# Tuning a minibinder against a GreA/GreB family elongation factor

The target, a GreA/GreB family elongation factor from Paenibacillaceae: MNHSFMHQDAKSRLVDQLTYFDEEKINFLHQYLPEHNQKRRLVEKTLSDYSFFLKKLINNLNEEDLNARALIGSELELRFLEDDCSETFTIVFPHHADPGRNRISFLSPIGFQLLMTQSNQTYQLDIPSGEMSVKVEGIKFVHCDDKNENE

The starting design, a 72-residue helical minibinder: MLDRLLRRADLFFAAYLDPIDEEYAKRVEKKAEKMLERLEKMGLSDEDYEAVKNYFKEALEEYIKKKKKKKK

Predicted starting complex, target first:
């Protein structure tokens, strides 16, 4: 039982994200979404909403709220209703994406659609062949250690 | 059955095709190969297996082609 330790460690990780978006958002968008189009505008708005949410979450952090919605660093357990199969994804920053560890970028089409989804809710994911229904069965903030990603 | 497998391929690429560099592309290719090995063990017909395999190959090639154009 390391509730206090996990609580403090998680807070530090979320503060790092907030600081990054406060300081590097424009450079990040320029690097990954250089065209000023509808997708960039959607990502800009989503990151602003995410940052606002992070500020509230950090200010009154508890384990229930930490795992209530998908964050960058959250591991999601998904059930695909079409074929009743399970899949686990961890949402990460783009440079930490790792297919071998089921780590998907929050900018990937699926990662972006999963960001801020709520536990125990059903969503429609857009894929090239249409929509795919998924239930978010579980969320756990695990935050992948940047220093150990390639081990 | 084939339709569901192709939609799973769509999901795979929508989840992982956001990169990046040559090292990452190799890891995506490796994961796709492992997925194809699992599908082969599921007893797919040769025709269905080739259809899924070709879909993966074409999607990855199209992505790499797109990234090369943006590098300029």
């Amino acid at each position: 039982m390391n509730h206090s330790f996990m609580h403090q460690d998680a807070k530090s990780r979320l503060v790092d994200q907030l600081t990054y978006f406060d300081e590097e958002k424009i450079n990040f968008l320029h690097q990954y979404l250089p065209e000023h189009n509808q997708k960039r505008r959607l990502v800009e708005k989503t990151l602003s909403d995410y940052s606002f949410f992070l500020k509230k979450l950090i200010n009154n952090l508890n384990e229930e709220d930490l795992n209530a919605r998908a964050l960058i660093g959250s591991e999601l357990e998904l059930r695909f209703l079409e074929d009743d199969c399970s899949e686990t994804f961890t949402i990460v920053f783009p440079h930490h994406a790792d297919p071998g560890r089921n780590r998907i970028s929050f900018l990937s089409p699926i990662g972006f659609q999963l960001l801020m989804t709520q536990s125990n809710q059903t969503y429609q994911l857009d894929i090239p062949s249409g929509e795919m229904s998924v239930k978010v069965e579980g969320i756990k903030f695990v935050h992948c250690d940047d220093k150990n990603e390639n081990e | 059955m084939l339709d569901r497998l192709l939609r799973r391929a769509d999901l795979f690429f929508a989840a992982y095709l956001d990169p990046i560099d040559e090292e990452y592309a190799k890891r995506v290719e490796k994961k796709a190969e492992k997925m194809l090995e699992r599908l082969e063990k599921m007893g797919l017909s040769d025709e269905d297996y080739e259809a899924v395999k070709n879909y993966f190959k074409e999607a990855l090639e199209e992505y790499i082609k797109k990234k090369k154009k943006k590098k300029k």

The binder's first helix lies across a hydrophobic patch made by the target's Phe80, Phe89, Ile104, Ile110, Ile127 and Met132, bordered by acidic Glu82 and Asp83. Its second helix covers the target loop around Pro99. Throughout, residues numbered 80 and above are the target's, and lower numbers are the binder's.

Every structure and binding outcome here is computed, not measured. Each step modifies the template, the best design so far, and is judged against it.

## Step 1: Tyr16Ile/Asp18Thr/Arg27Tyr

Problem: Does Tyr16Ile/Asp18Thr/Arg27Tyr improve recognition of the target?

Solution: No, predicted recognition worsens. In the template, Tyr16 hydrogen-bonds to Asn102 amid Phe89, Pro99 and Ile104, Asp18 hydrogen-bonds to Ser105, and Arg27 rests on Pro99. The variant cannot be placed reliably, so the blame cannot be divided.

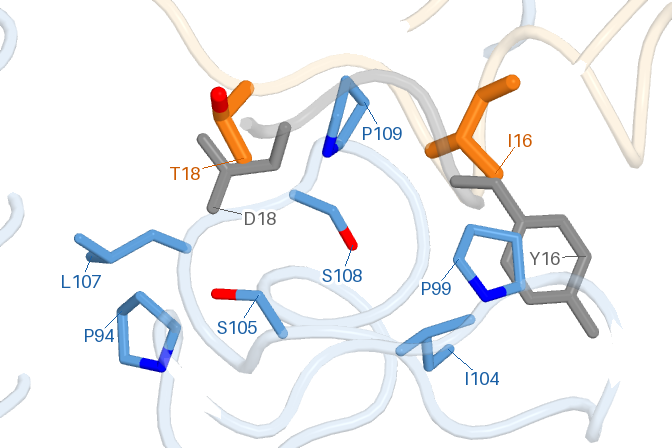
Tyr16Ile and Asp18Thr near Pro99, Ile104 and Ser105, with old side chains gray, new ones orange and target residues blue. These views use one predicted model apiece and draw its polar contacts as dashes; the description keeps to bonds found in a majority of the models.

## Step 2: Lys31Leu

Problem: After Lys31Leu, how well does the binder bind?

Solution: Less well, by prediction, and its position becomes uncertain. Lys31, on the second helix, hydrogen-bonds to Asn102 and the Pro99 backbone. Leucine has no side-chain donor, which may explain the loss.

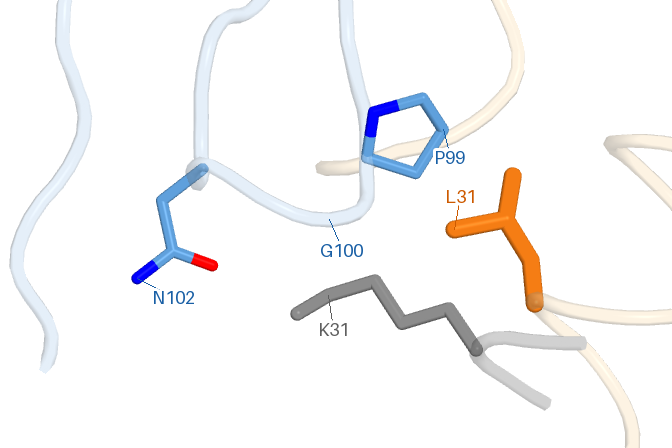
Lys31Leu, laid onto the earlier design's pose, beside Pro99, Gly100 and Asn102.

## Step 3: Arg7His/Ile20Leu

Problem: Does the Arg7His/Ile20Leu variant gain or lose affinity?

Solution: It is predicted to lose affinity. Arg7 forms a salt bridge with Glu82 and hydrogen-bonds to Ser129 and Glu131, while loop residue Ile20 only grazes Pro94. Shorter, mostly neutral histidine is the likelier culprit, though no dependable model confirms it.

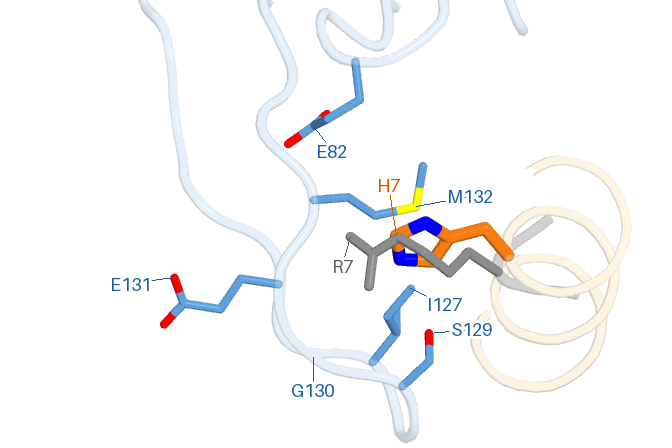
Arg7His near Glu82, Ser129, Glu131 and Met132.

## Step 4: Asp10Met/Val28Ala

Problem: Is Asp10Met/Val28Ala likely to strengthen binding?

Solution: No, it is expected to weaken it, and no clear binding mode emerges. Asp10 hydrogen-bonds to both the backbone and side chain of Ser129, a job methionine is poorly suited to. Val28 merely brushes Pro99, but could contribute.

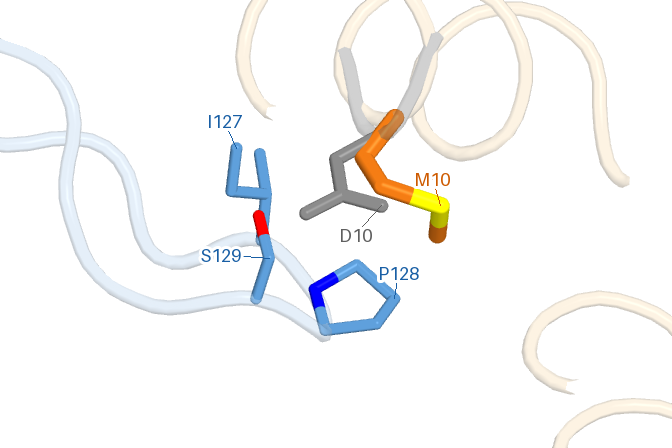
Asp10Met beside Ile127, Pro128 and Ser129.

## Step 5: Glu29Arg

Problem: Does Glu29Arg weaken or strengthen binding?

Solution: It strengthens predicted binding and enters the template. The contacts do not explain why: neither residue at this second-helix position steadily touches the target, and Arg7 actually loses its links to Glu82 and the Ser129 backbone. Extra positive charge might suit the acidic site from a distance.

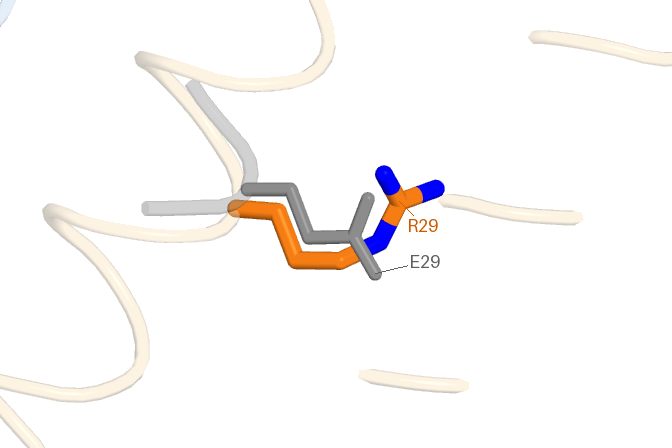
Glu29Arg, with no target residue close enough to draw.

## Step 6: Arg7Lys/Ala14Ser/Tyr55Leu

Problem: Could Arg7Lys/Ala14Ser/Tyr55Leu weaken the interaction?

Solution: Yes, the prediction is weaker, with no trustworthy placement. In the template, Arg7 hydrogen-bonds to the Glu131 backbone, and Ala14 sits against Ile110, sharing a backbone hydrogen bond. Tyr55 lies on the third helix, off the interface, so any effect there is presumably indirect.

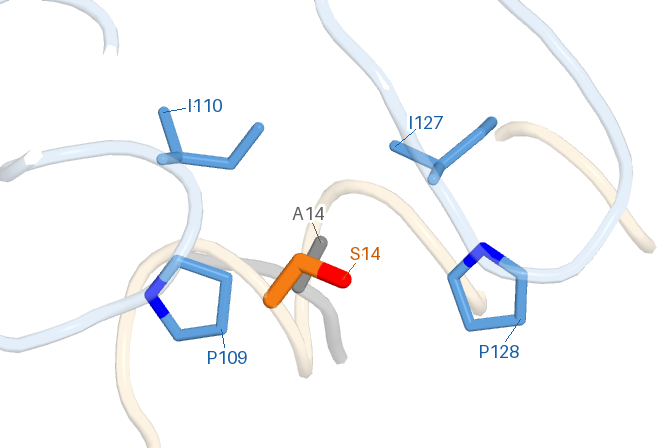
Ala14Ser near Pro109, Ile110, Ile127 and Pro128.

## Step 7: Ala14Ser/Ala15Leu/Leu17Gln

Problem: Does Ala14Ser/Ala15Leu/Leu17Gln improve recognition?

Solution: Yes, modelled recognition improves, and all three substitutions join the template. Ser14 keeps the Ile110 contacts and adds Pro109. Leu15 retains alanine's partners, Phe89 and Ile110, reaches Ile104 and hydrogen-bonds through its backbone to Ser108. Gln17 skims Ser108 and Pro109, where leucine made no steady contact.

Elsewhere, Arg7 recovers its lost links, while Tyr16 stops packing against Phe89 and Asn102. Better filling of the hydrophobic patch is a plausible cause, but no substitution is isolated.

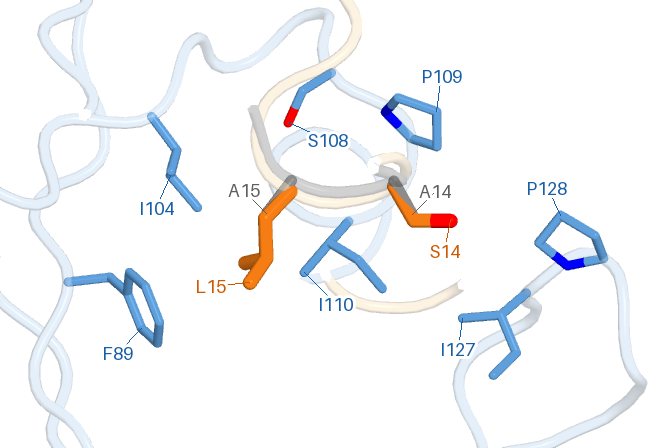
Ala15Leu and Ala14Ser against Phe89, Ile104, Pro109 and Ile110.

## Step 8: Leu11Asp/Leu15Ile/Ile20Phe

Problem: How well does the binder bind after Leu11Asp/Leu15Ile/Ile20Phe?

Solution: Far less well, by prediction, with no settled position. Leu11 nestles among Phe80, Ile110 and Met132, where burying aspartate's charge should be costly. The changes to neighboring Leu15 and to Ile20, which now rests on Pro94, may add to the damage.

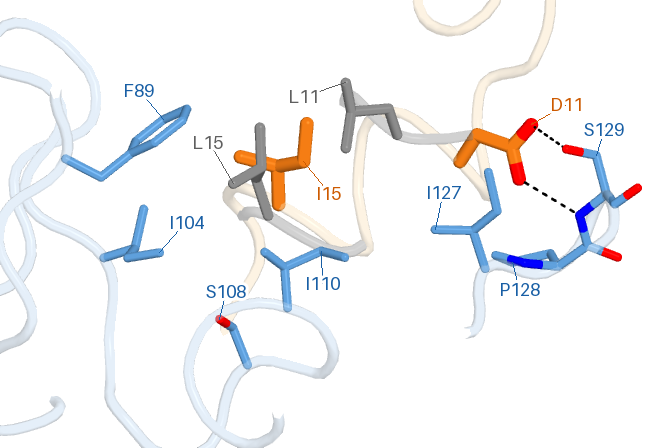
Leu11Asp and Leu15Ile near Phe89, Ile104, Ile110 and Ile127.

## Step 9: Arg7Lys/Lys67Val

Problem: Does the Arg7Lys/Lys67Val variant gain or lose affinity?

Solution: It gains a great deal of predicted affinity and becomes the template. Lys7 preserves arginine's Glu82 salt bridge, Met132 contact and Glu131 backbone bond, gives up the Ser129 bond, and leans on Ile127. Position 67 stays clear of the target. In the binder's loop, Gln17 settles on Pro109 and Pro19 replaces Ile20 against Pro94.

These modest shifts do not obviously explain so large a gain. With Lys7 and Ser14 now both in the template, Tyr55Leu becomes the suspect in step 6, although the background differs.

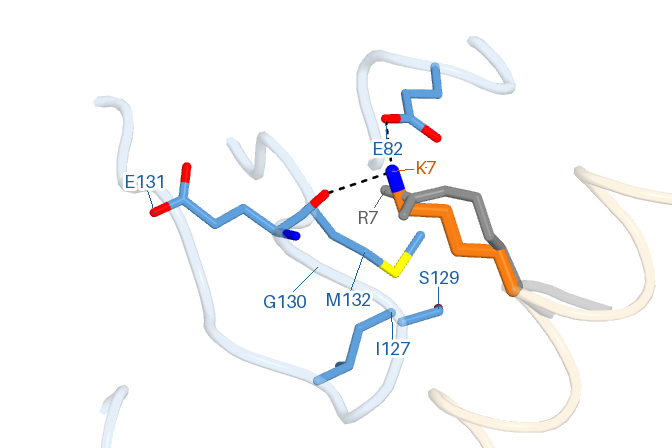
Arg7Lys among Glu82, Ile127, Glu131 and Met132.

## Step 10: Arg8Met/Asp10Phe/Gln17Tyr

Problem: Is Arg8Met/Asp10Phe/Gln17Tyr likely to strengthen binding?

Solution: No, computed binding is much weaker and the complex is poorly defined. Methionine cannot form Arg8's salt bridges with Asp83 and Glu87, and phenylalanine cannot supply Asp10's side-chain hydrogen bonding at Ser129. Tyr17 also puts a bulky ring where glutamine met Pro109. Any of these could matter.

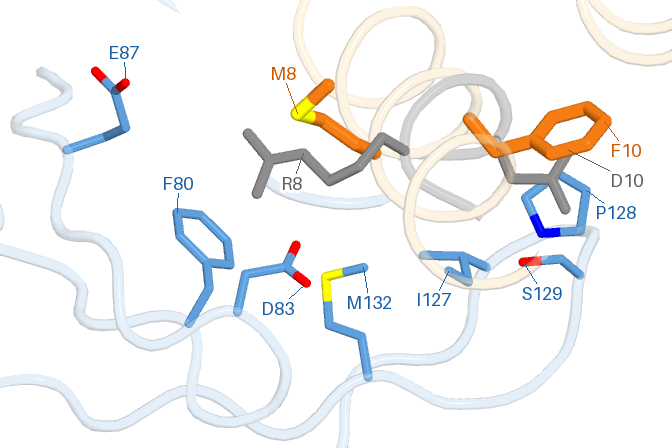
Asp10Phe and Arg8Met near Asp83, Glu87, Pro128 and Ser129.

## Step 11: Ser14Ala/Tyr24Leu/Arg27Lys

Problem: Does Ser14Ala/Tyr24Leu/Arg27Lys weaken or strengthen binding?

Solution: It weakens predicted binding. Ala14 keeps serine's contacts, and Leu24 covers Ala97 and Pro99 as tyrosine did. Lys27 stays on Pro99 but lacks arginine's salt bridge to Asp98. Asp18 also lets go of Ser105, and Lys7 of Met132. The lost polar links are reasonable suspects.

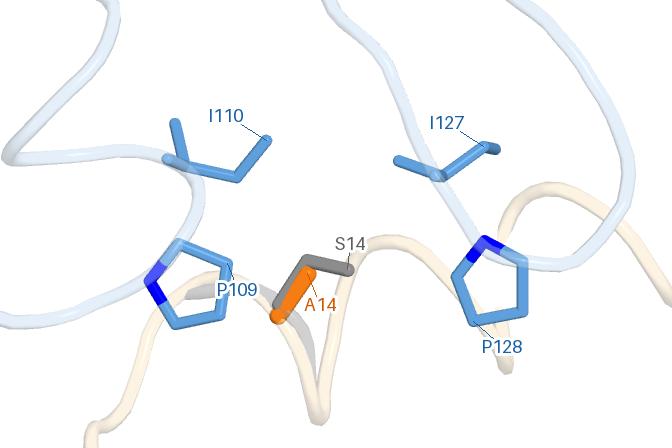
Ser14Ala beside Pro109 and Ile110.

## Step 12: Arg8Ser/Leu15Ile/Arg27Val

Problem: Could Arg8Ser/Leu15Ile/Arg27Val weaken the interaction?

Solution: Yes, the predicted interaction is far weaker. Ile15 keeps leucine's partners, but Ser8 only grazes Asp83 and Val27 retains just Pro99. The salt bridges to Asp83, Glu87 and Asp98 are gone, which probably outweighs new contacts from Arg4, Asp10 and Tyr16.

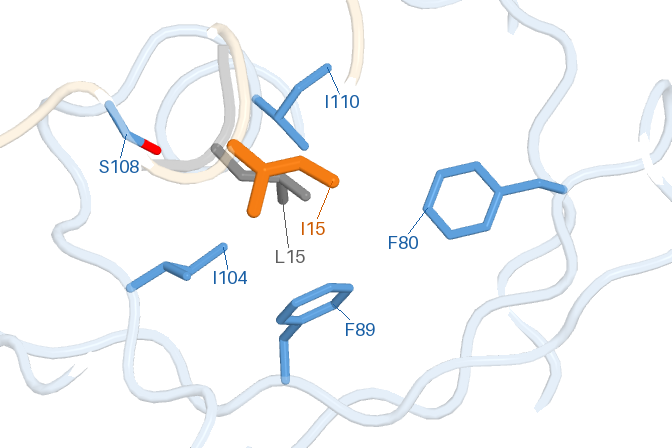
Leu15Ile among Phe80, Phe89, Ile104 and Ile110.

## Step 13: Lys31Met

Problem: Does Lys31Met improve recognition?

Solution: No, predicted recognition worsens sharply. Methionine still lies against Pro99 but loses the hydrogen bond to its backbone. Together with Lys31Leu, this suggests that the position needs lysine's charged, hydrogen-donating tip.

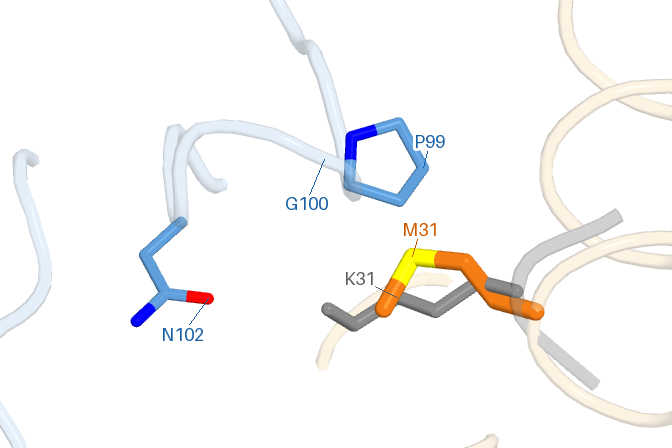
Lys31Met beside Pro99, Gly100 and Asn102.

## Step 14: Lys7His/Asp10Glu

Problem: After Lys7His/Asp10Glu, how well does the binder bind?

Solution: Much less well, according to the prediction. His7 hydrogen-bonds to Glu82 and Ser129 but forfeits the salt bridge, the Glu131 bond and Met132. Glu10 keeps the Ser129 bonds while leaving Ile127. As in step 3, losing the charge at position 7 may be the problem, though the longer acid could share the blame.

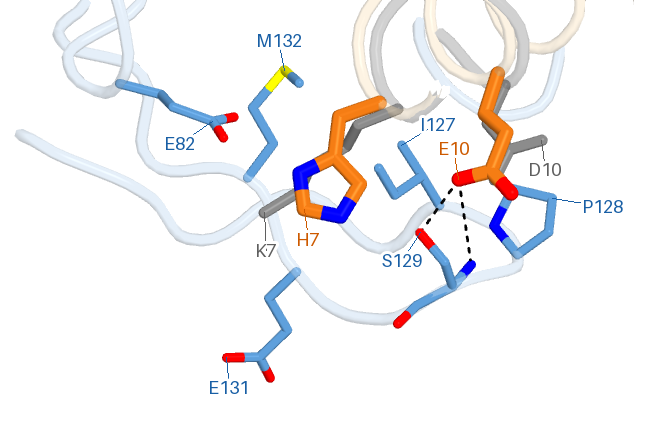
Lys7His and Asp10Glu near Glu82, Ile127 and Ser129.

## Step 15: Ser14Glu/Leu15Phe

Problem: Does the Ser14Glu/Leu15Phe variant gain or lose affinity?

Solution: It is predicted to lose much of its affinity. Both larger residues touch more of the target: Glu14 adds Ile127 and Pro128, and Phe15 adds Phe80. However, glutamate brings a charge into nonpolar surroundings, Tyr16 loses its Asn102 bond, Asp10 leaves Ile127, and Gln17 swaps Pro109 for Ser105. Crowding or charge burial may cancel the extra contact.

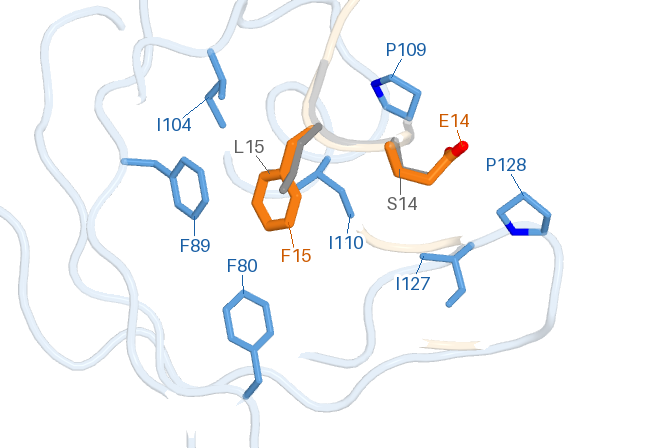
Leu15Phe and Ser14Glu near Phe80, Phe89, Ile110 and Ile127.

## Step 16: Arg8Glu/Tyr16Thr/Tyr24Leu

Problem: Is Arg8Glu/Tyr16Thr/Tyr24Leu likely to strengthen binding?

Solution: No, it is expected to weaken it greatly, and the binder has no convincing placement. Glu8 would face Asp83 and Glu87 with a like charge, and threonine is probably too short to reach Asn102 as Tyr16 does. Tyr24's ring over Ala97 and Pro99 goes too.

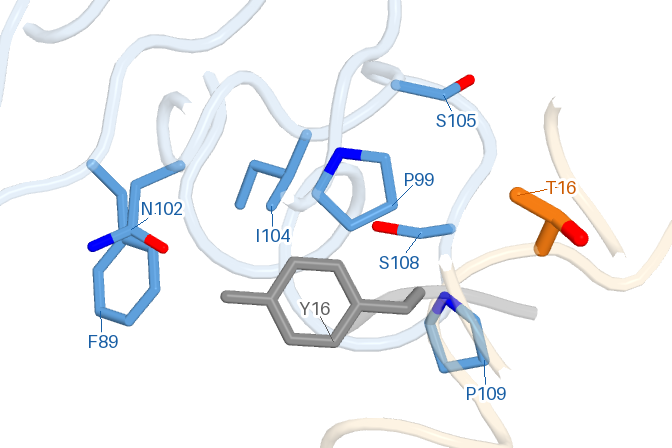
Tyr16Thr, laid onto the earlier design's pose, near Pro99, Asn102 and Ile104.

## Step 17: Arg8Leu

Problem: Does Arg8Leu weaken or strengthen binding?

Solution: It greatly weakens modelled binding. Leucine makes only glancing contact with Asp83 and Met132, and the salt bridges vanish. Further along, Tyr16 and Asp18 lose their hydrogen bonds as Gln17 shifts toward Pro94 and Ser105. This lone substitution supports the idea that losing Arg8 also hurt in steps 10, 12 and 16.

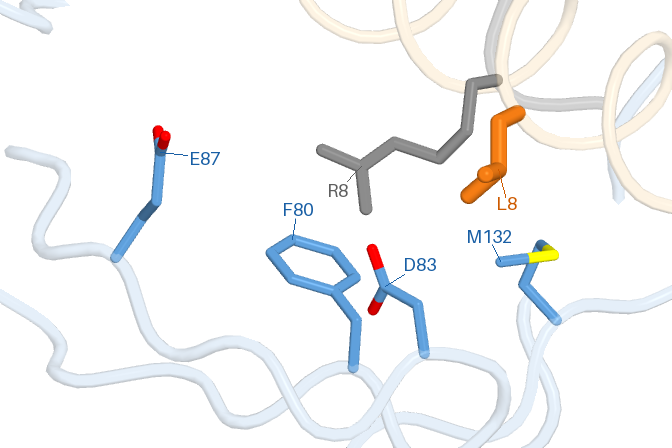
Arg8Leu near Phe80, Asp83, Glu87 and Met132.

## Step 18: Leu11Ile/Tyr16Ile

Problem: Could Leu11Ile/Tyr16Ile weaken the interaction?

Solution: Yes, the predicted loss is large. Ile11 keeps Phe80 and Met132 but misses Ile110. Ile16 gives up Ile104 and the Asn102 bond, and only brushes Pro99, Ser108 and Pro109. Leu15's backbone bond to Ser108 also disappears. Shape seems to matter here as well as hydrophobicity.

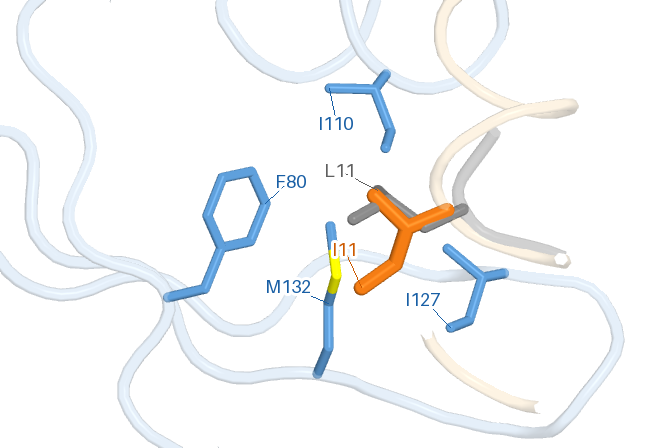
Leu11Ile among Phe80, Ile110, Ile127 and Met132.

## Step 19: Lys71Gln

Problem: Does Lys71Gln improve recognition?

Solution: No, predicted recognition is about the same, so the template stands. Neither residue at this position in the binder's tail steadily contacts the target.

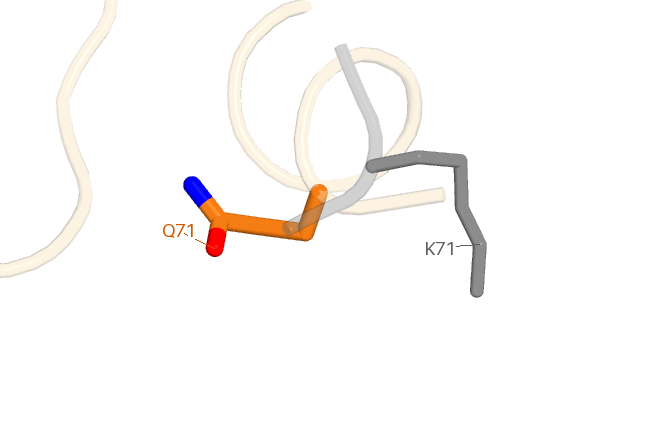
Lys71Gln, with no target residue close enough to draw.

## What this target wants from a binder

The best design is the template from step 9: MLDRLLKRADLFFSLYQDPIDEEYAKRVRKKAEKMLERLEKMGLSDEDYEAVKNYFKEALEEYIKKVKKKKK

It carries Arg7Lys/Ala14Ser/Ala15Leu/Leu17Gln/Glu29Arg/Lys67Val. Its interface is confidently modelled, and its predicted binding is far better than the starting design's.

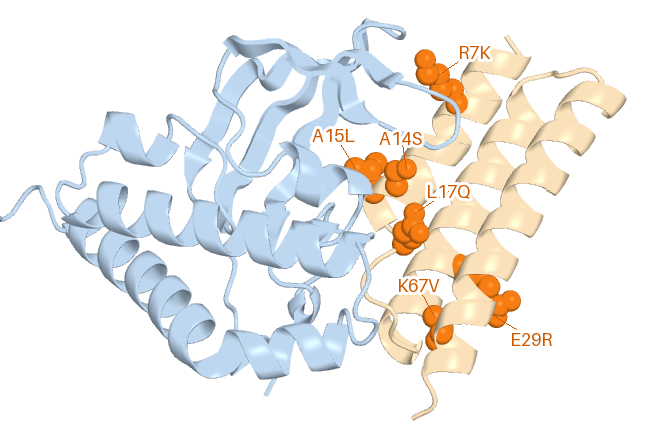
The final complex, with the target pale blue, the binder pale orange and side chains that differ from the start as orange spheres.

The predictions favor a closely fitted hydrophobic center on the first helix: Leu11 against Phe80, Ile110 and Met132, and Leu15 against Phe89, Ile104 and Ile110. Beside them sit a small residue at position 14, backbone-bonded to Ile110, and Tyr16, which reaches Asn102.

Around that center, they favor positive side chains facing the target's acids: Lys7 for Glu82, Arg8 for Asp83 and Glu87, and Arg27 for Asp98. Lys31 donates a hydrogen bond to the Pro99 backbone, Asp10 and Asp18 pair with Ser129 and Ser105, and Tyr24 covers Ala97 and Pro99. Only positions 8 and 31 among these were changed alone, so the other preferences are less certain.

Designs fare worse in the predictions when they remove the positive charge at 7, 8, 27 or 31, put an acid at 11 or 14, or replace Leu11, Leu15 or Tyr16 with isoleucine or another differently shaped side chain. Touching more of the target is not enough: the models favor side chains that match its shape and charge.